Engineer: The target is a tetratricopeptide repeat protein from Streptomyces: MAPPLAHSASAGLARQIDALVAEFPAAAAEVSVADLLDDIGMLNHYLQYIAEHMQERFANPDDVGLVERTTLCETAEAAGQIAQAQHHLTTALTYMTSGFRKELMLHSHPHLADDPGLALTIATEKYGEAADRLRKASHWLDSTARTGQRPSTAPPRPRSSPAASTLPARR

The starting design is a 73-residue minibinder: QSLSGEIFEFQMWLDSNDPTKEEILARIRELLAAAAKKPSLTRRDRKIKSNMETVLERSGDMTADEMIEKLYA

Co-folded model of the target and the binder:
Amino acid sequence: MAPPLAHSASAGLARQIDALVAEFPAAAAEVSVADLLDDIGMLNHYLQYIAEHMQERFANPDDVGLVERTTLCETAEAAGQIAQAQHHLTTALTYMTSGFRKELMLHSHPHLADDPGLALTIATEKYGEAADRLRKASHWLDSTARTGQRPSTAPPRPRSSPAASTLPARR
Amino acid sequence: QSLSGEIFEFQMWLDSNDPTKEEILARIRELLAAAAKKPSLTRRDRKIKSNMETVLERSGDMTADEMIEKLYA
Repeated sequence: MAPPLAHSASAGLARQIDALVAEFPAAAAEVSVADLLDDIGMLNHYLQYIAEHMQERFANPDDVGLVERTTLCETAEAAGQIAQAQHHLTTALTYMTSGFRKELMLHSHPHLADDPGLALTIATEKYGEAADRLRKASHWLDSTARTGQRPSTAPPRPRSSPAASTLPARR
Repeated sequence: QSLSGEIFEFQMWLDSNDPTKEEILARIRELLAAAAKKPSLTRRDRKIKSNMETVLERSGDMTADEMIEKLYA
């Protein structure tokens, strides 16, 4: 029971990320702060899950073989993409809350009206940027699942194996 | 703590543990009870609640694999 991130766990996390992205708003009218905060919270759950599972393996690096080290690298790439997605969503949050302070200032300076429709449009764009990052993260996690299924042998050399007759498609 | 965190752990459990129908249904009942205590639900929580209600209603006609697929829809 000692795979790096279990093969099924990597595939499961990729499925969750894909499902989350599929529900991201595509239009400004669909954006809400409550949903944005929930989406940020889900990214926190993904990062915490990855960190907890990687921590055990880095405590004993001498025991980690080549295949497992490769899956740890791929998992770290996925975490980096998730962190970038979180940056985009927290940026969206700053735009959506920017008017809270300006409401006090606008009472004093009515000519400086904020454009709340612009904030929602920018948040929609940030969701798109986050989705792109999360699709990359999901790709890395799917790659981790496939790498972990390979037999632990000498480093693979590029071979024209008959992979064409077997399509290791996502199941 | 949060409902979204509980749902995340539930979905990871579905993919990691090959649960029986009875185990899935028991967990769904717990999550629906937790959801009923919330004054409001996010978009994601509403969708997952609807899927859990569907699985509970249709459980006699579903395999465990079909339940898992619905819970990810």

Where do they meet?

Analyst: Every structure and effect on binding here is computed rather than measured. The site is mostly helical. The binder's first helix lies against target residues including A9, L13, Q16 and Y49, while its third helix faces the acidic E23, D35, D38 and D39. Its fourth helix reaches target R15.

Engineer: Is the binder mutation S to N at position 2 beneficial, detrimental or neutral?

Analyst: Neutral, as predicted. Either residue in this loop only grazes target H45, and the starting design stays.

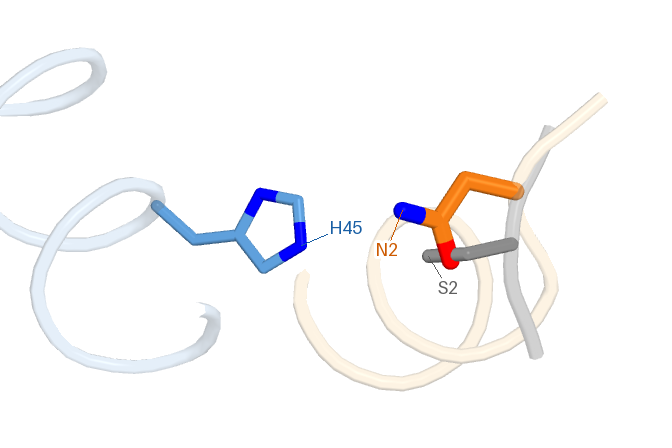
S to N at position 2 beside target H45, with the old side chain gray, the new one orange and the target's residues blue. These views use one predicted model apiece and draw its polar contacts as dashes; the text follows the consensus of the predictions, so the two can differ.

Engineer: Does the mutant with R to K at position 44 outperform the starting design?

Analyst: No, they are predicted to perform alike. In the third helix, R44 forms a salt bridge with target D38 and rests against M42. Lysine trades both for contact with target L20, perhaps an even exchange. R44 stays.

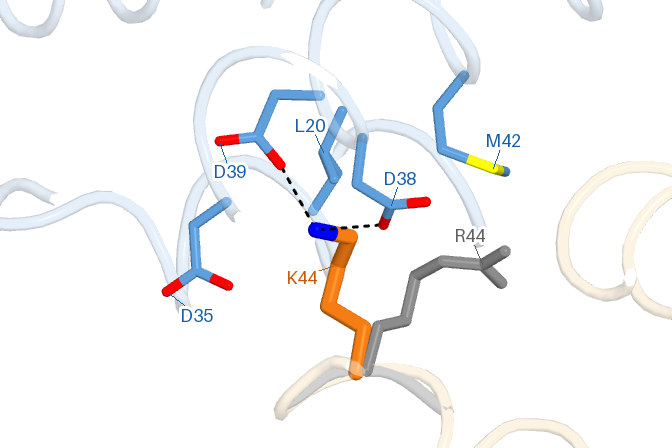
R to K at position 44, with the old binder overlaid on the new pose, near target L20, D38 and M42.

Engineer: Good or bad for binding: D to Q at position 45?

Analyst: Good, with a large predicted gain. D45, also in the third helix, holds a negative charge close to target D38. Neutral glutamine hardly touches that residue, so the gain probably comes from relieving repulsion. This becomes the best design so far.

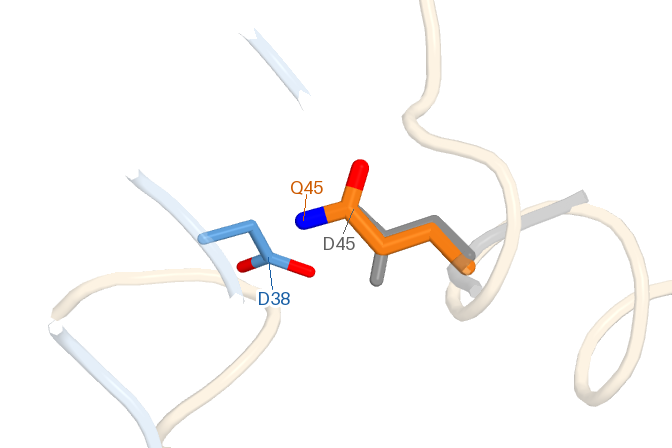
D to Q at position 45 beside target D38.

Engineer: Which label fits S to E at position 16: beneficial, detrimental or neutral?

Analyst: Neutral in the prediction. Serine in the first helix just brushes target A9. Glutamate makes a hydrogen bond to target Y49, but that brings no clear advantage, and it is not kept.

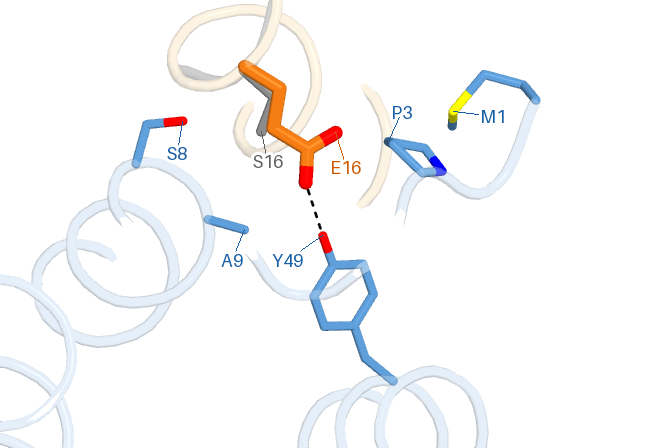
S to E at position 16 with target S8, A9 and Y49.

Engineer: Does R to D at position 44 beat the best design so far?

Analyst: No, their predicted binding is similar. Aspartate gives up the contacts with target D38 and M42 and sits near the like charges of D38 and D39. Binder R43 also loses its salt bridge to target D35 while gaining packing on E23. The contacts don't explain why this is tolerated. R44 remains.

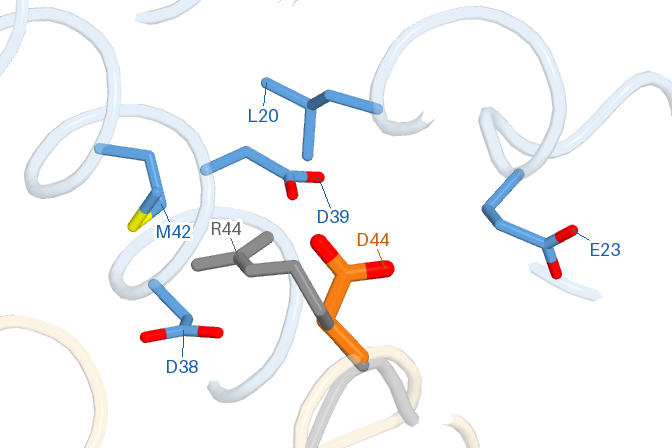
R to D at position 44 with target E23, D38, D39 and M42.

Engineer: Is R to L at position 43 good or bad?

Analyst: Bad for predicted binding. From the third helix, R43 forms salt bridges with target D35 and D39 and a hydrogen bond to the backbone of E23. Leucine keeps only a backbone hydrogen bond to D35. Binder Q11 gains a hydrogen bond to target Q16, but the lost charge pairing seems to matter more, and arginine stays.

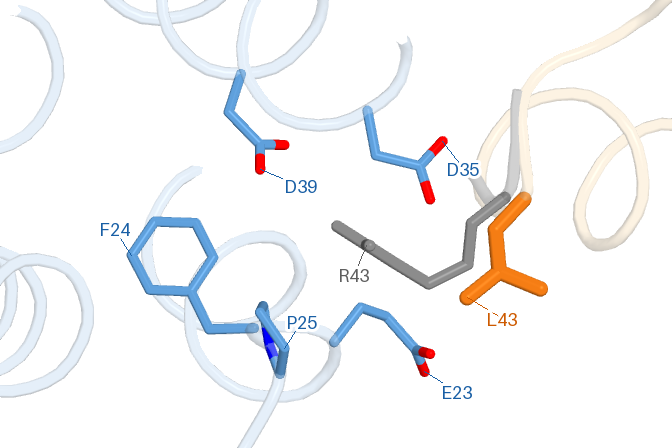
R to L at position 43 with target E23, D35 and D39.

Engineer: Beneficial, detrimental or neutral: F to L at position 8?

Analyst: Detrimental, by a large predicted margin. F8 reaches from the first helix in among target L13, Q16, M42, H45, Y46 and Y49. Leucine loses L13, Y49 and the backbone hydrogen bond to Q16. It probably cannot fill the space as the aromatic ring does, and new hydrogen bonds elsewhere don't compensate. F8 is retained.

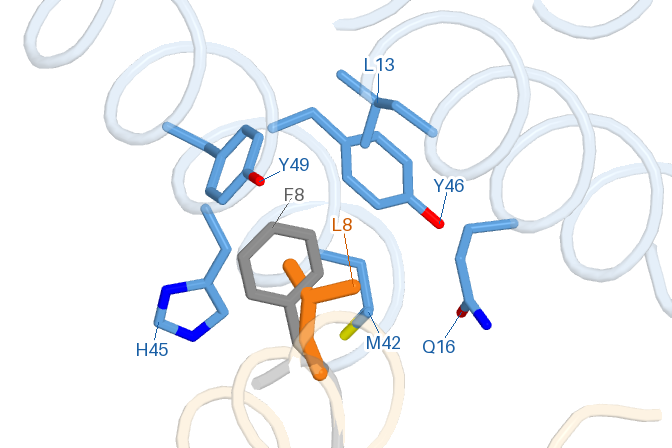
F to L at position 8 among target L13, Q16, M42, H45, Y46 and Y49.

Engineer: Does S to T at position 16 outperform the best design so far?

Analyst: Yes, it is predicted to bind better. Threonine settles against target A9, which serine only skims. Its extra methyl group may suit that small nonpolar neighbor in a way glutamate does not. The mutation is carried forward.

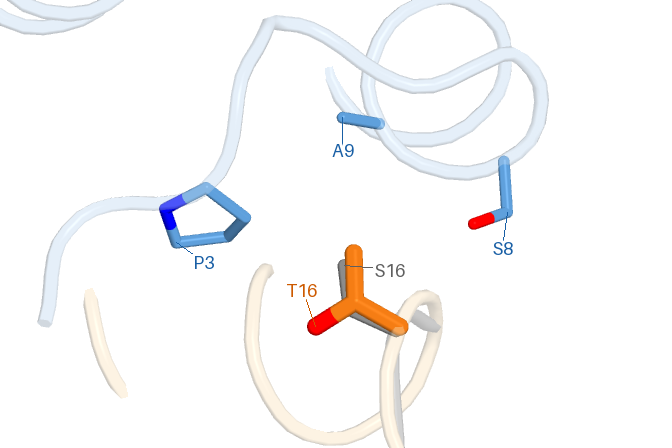
S to T at position 16 with target P3, S8 and A9.

Engineer: Good or bad: R to M at position 44?

Analyst: Good, according to the prediction, and it is kept. Methionine leaves target D38 and M42 to lie against L20 and E23. Lysine also reaches L20 without a gain, so a flexible, uncharged side chain may be what suits this surface.

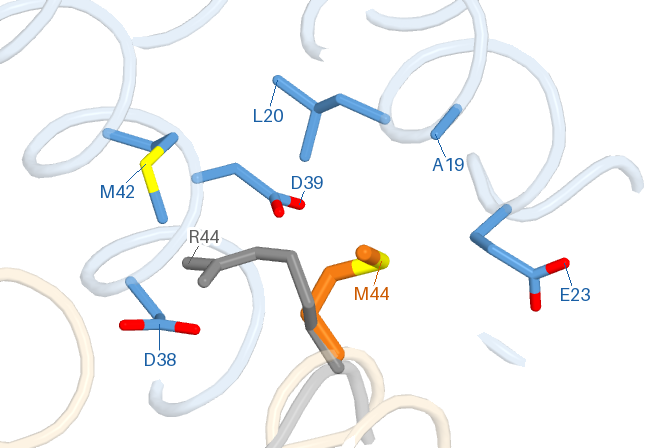
R to M at position 44 with target L20, E23, D38 and M42.

Engineer: What label goes to a mutant combining R to A at position 43, M to H at position 44 and Y to L at position 72?

Analyst: Detrimental, as computed. Alanine loses arginine's contacts with target E23 and D39. Histidine swaps packing on target L20 and E23 for a hydrogen bond to E23 and contact with M42. In the fourth helix, leucine keeps target R15 but loses Q16, and binder E69 loses its salt bridge to R15. Removing R43 is a plausible cause, though the effects aren't separated. None is kept.

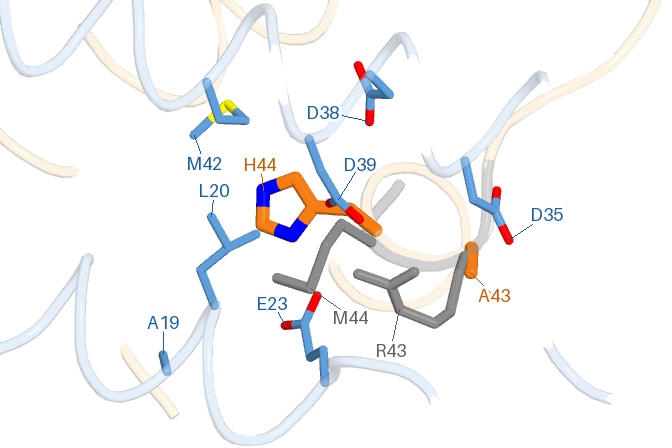
M to H at position 44 and R to A at position 43 with target L20, E23, D35, D39 and M42.

Engineer: Does E to L at position 69 improve on the best design so far?

Analyst: No, they are expected to bind alike. Leucine replaces the fourth helix's salt bridge to target R15 with a faint touch on L5, suggesting that the bridge adds little. E69 stays.

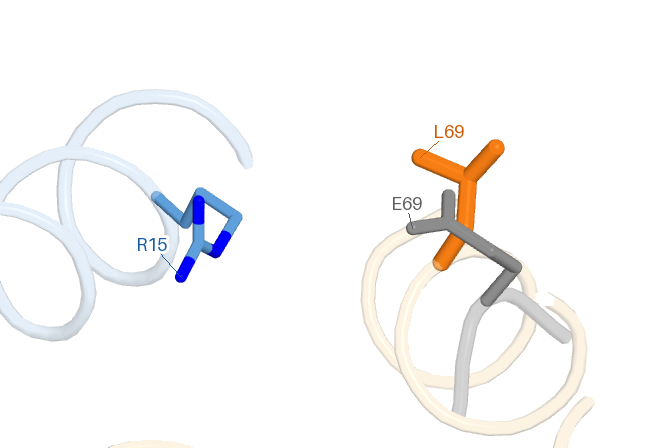
E to L at position 69 beside target R15.

Engineer: Is R to Y at position 43 good or bad for binding?

Analyst: Bad, the prediction says. Tyrosine lies against target E23 and hydrogen bonds to it, but cannot replace the salt bridge to D39. As with leucine, an uncharged residue seems a poorer match for this acidic patch. R43 remains.

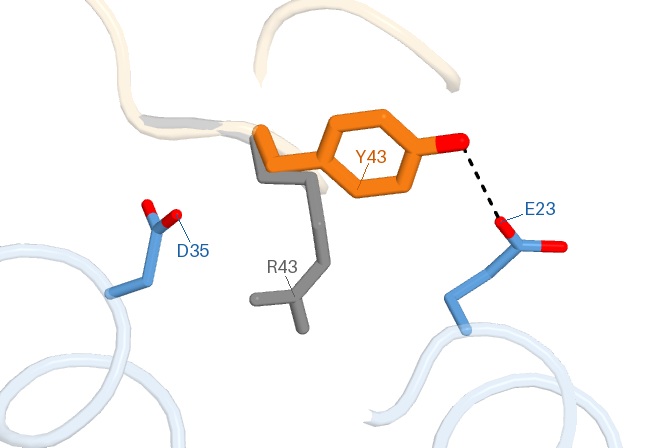
R to Y at position 43, with the old binder overlaid on the new pose, near target E23 and D35.

Engineer: Choose one label for Q to L at position 11, D to A at position 15 and I to Y at position 48 together.

Analyst: Beneficial, as modelled. In the first helix, leucine rests on target Q16 as glutamine did. Alanine gives up aspartate's salt bridge to target R15 and only grazes G12 and the A6 to S8 loop. In the third helix, tyrosine brushes target Q16 and A19, where isoleucine had no stable contact. Binder Y72 gains target G12, while binder F8 loses M42 and its backbone hydrogen bond to Q16. These contacts don't clearly explain the gain, and no single mutation can be credited. All three are carried forward.

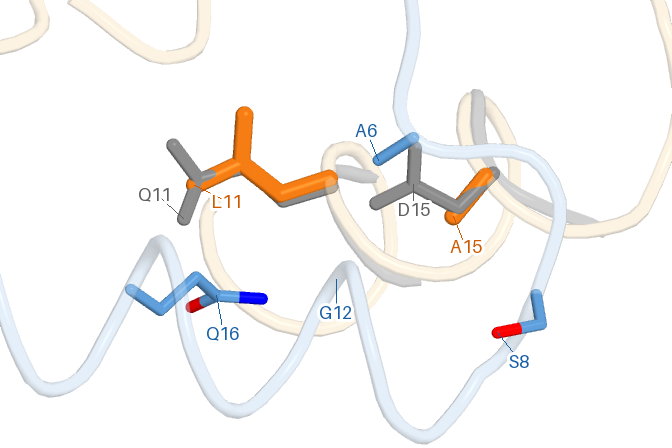
D to A at position 15 and Q to L at position 11, with the old binder overlaid on the new pose, near target A6, S8, G12 and Q16.

Engineer: Does D to E at position 65 outperform that design?

Analyst: No, predicted binding is about the same. Neither residue at this fourth-helix position holds a contact with the target, and D65 stays.

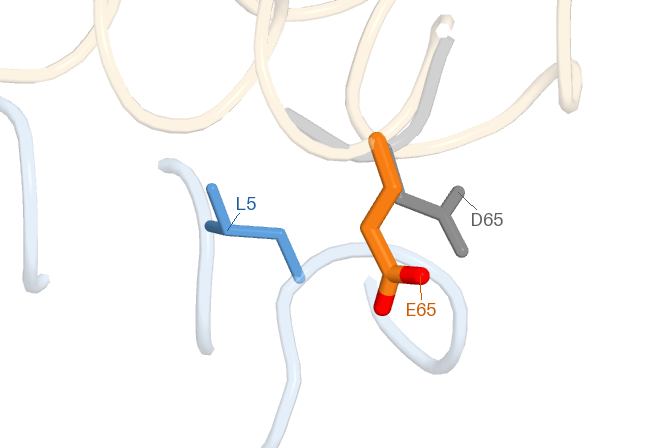
D to E at position 65 with target L5.

Engineer: Good or bad: Y to S at position 72?

Analyst: Neither, in the prediction. Tyrosine lies against target G12, R15 and Q16. Serine keeps only R15, while binder F8 regains its backbone hydrogen bond to Q16. The ring appears dispensable, but with no gain, Y72 stays.

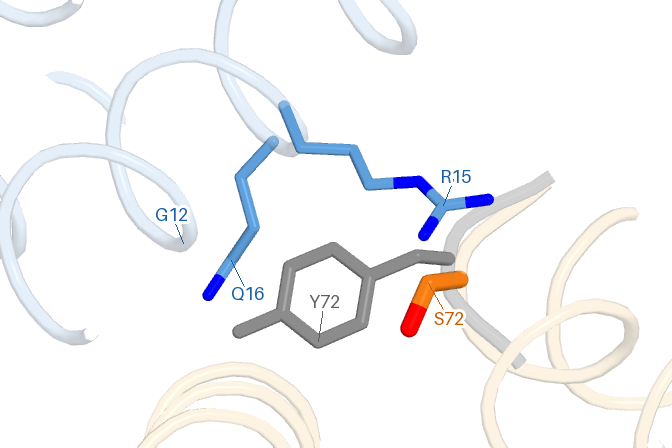
Y to S at position 72 with target G12, R15 and Q16.

Engineer: Which design is best overall?

Analyst: The one carrying L11, A15, T16, M44, Q45 and Y48, which is predicted to bind far better than the start: QSLSGEIFEFLMWLATNDPTKEEILARIRELLAAAAKKPSLTRMQRKYKSNMETVLERSGDMTADEMIEKLYA

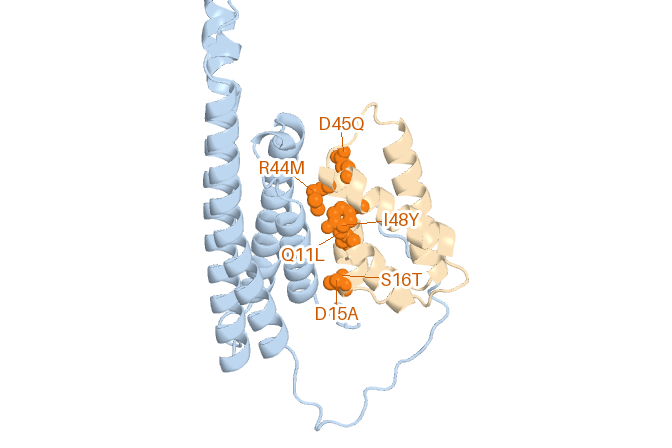
The final complex, with the target pale blue, the binder pale orange and the side chains that differ from the start as orange spheres.

Engineer: What does this target want from a binder?

Analyst: The predictions favor two anchors: phenylalanine at position 8 against target L13, H45, Y46 and Y49, and arginine at 43 among target E23, D35 and D39. Around them, they favor threonine at 16 against target A9, methionine at 44 against target L20 and E23, and neutral glutamine at 45, with binder L11, A15 and Y48 supported only as a group. Positions 2, 65, 69 and 72 tolerate the single mutations tried. The things to avoid are shrinking F8, removing the positive charge at 43, and placing a negative charge at 45 beside target D38.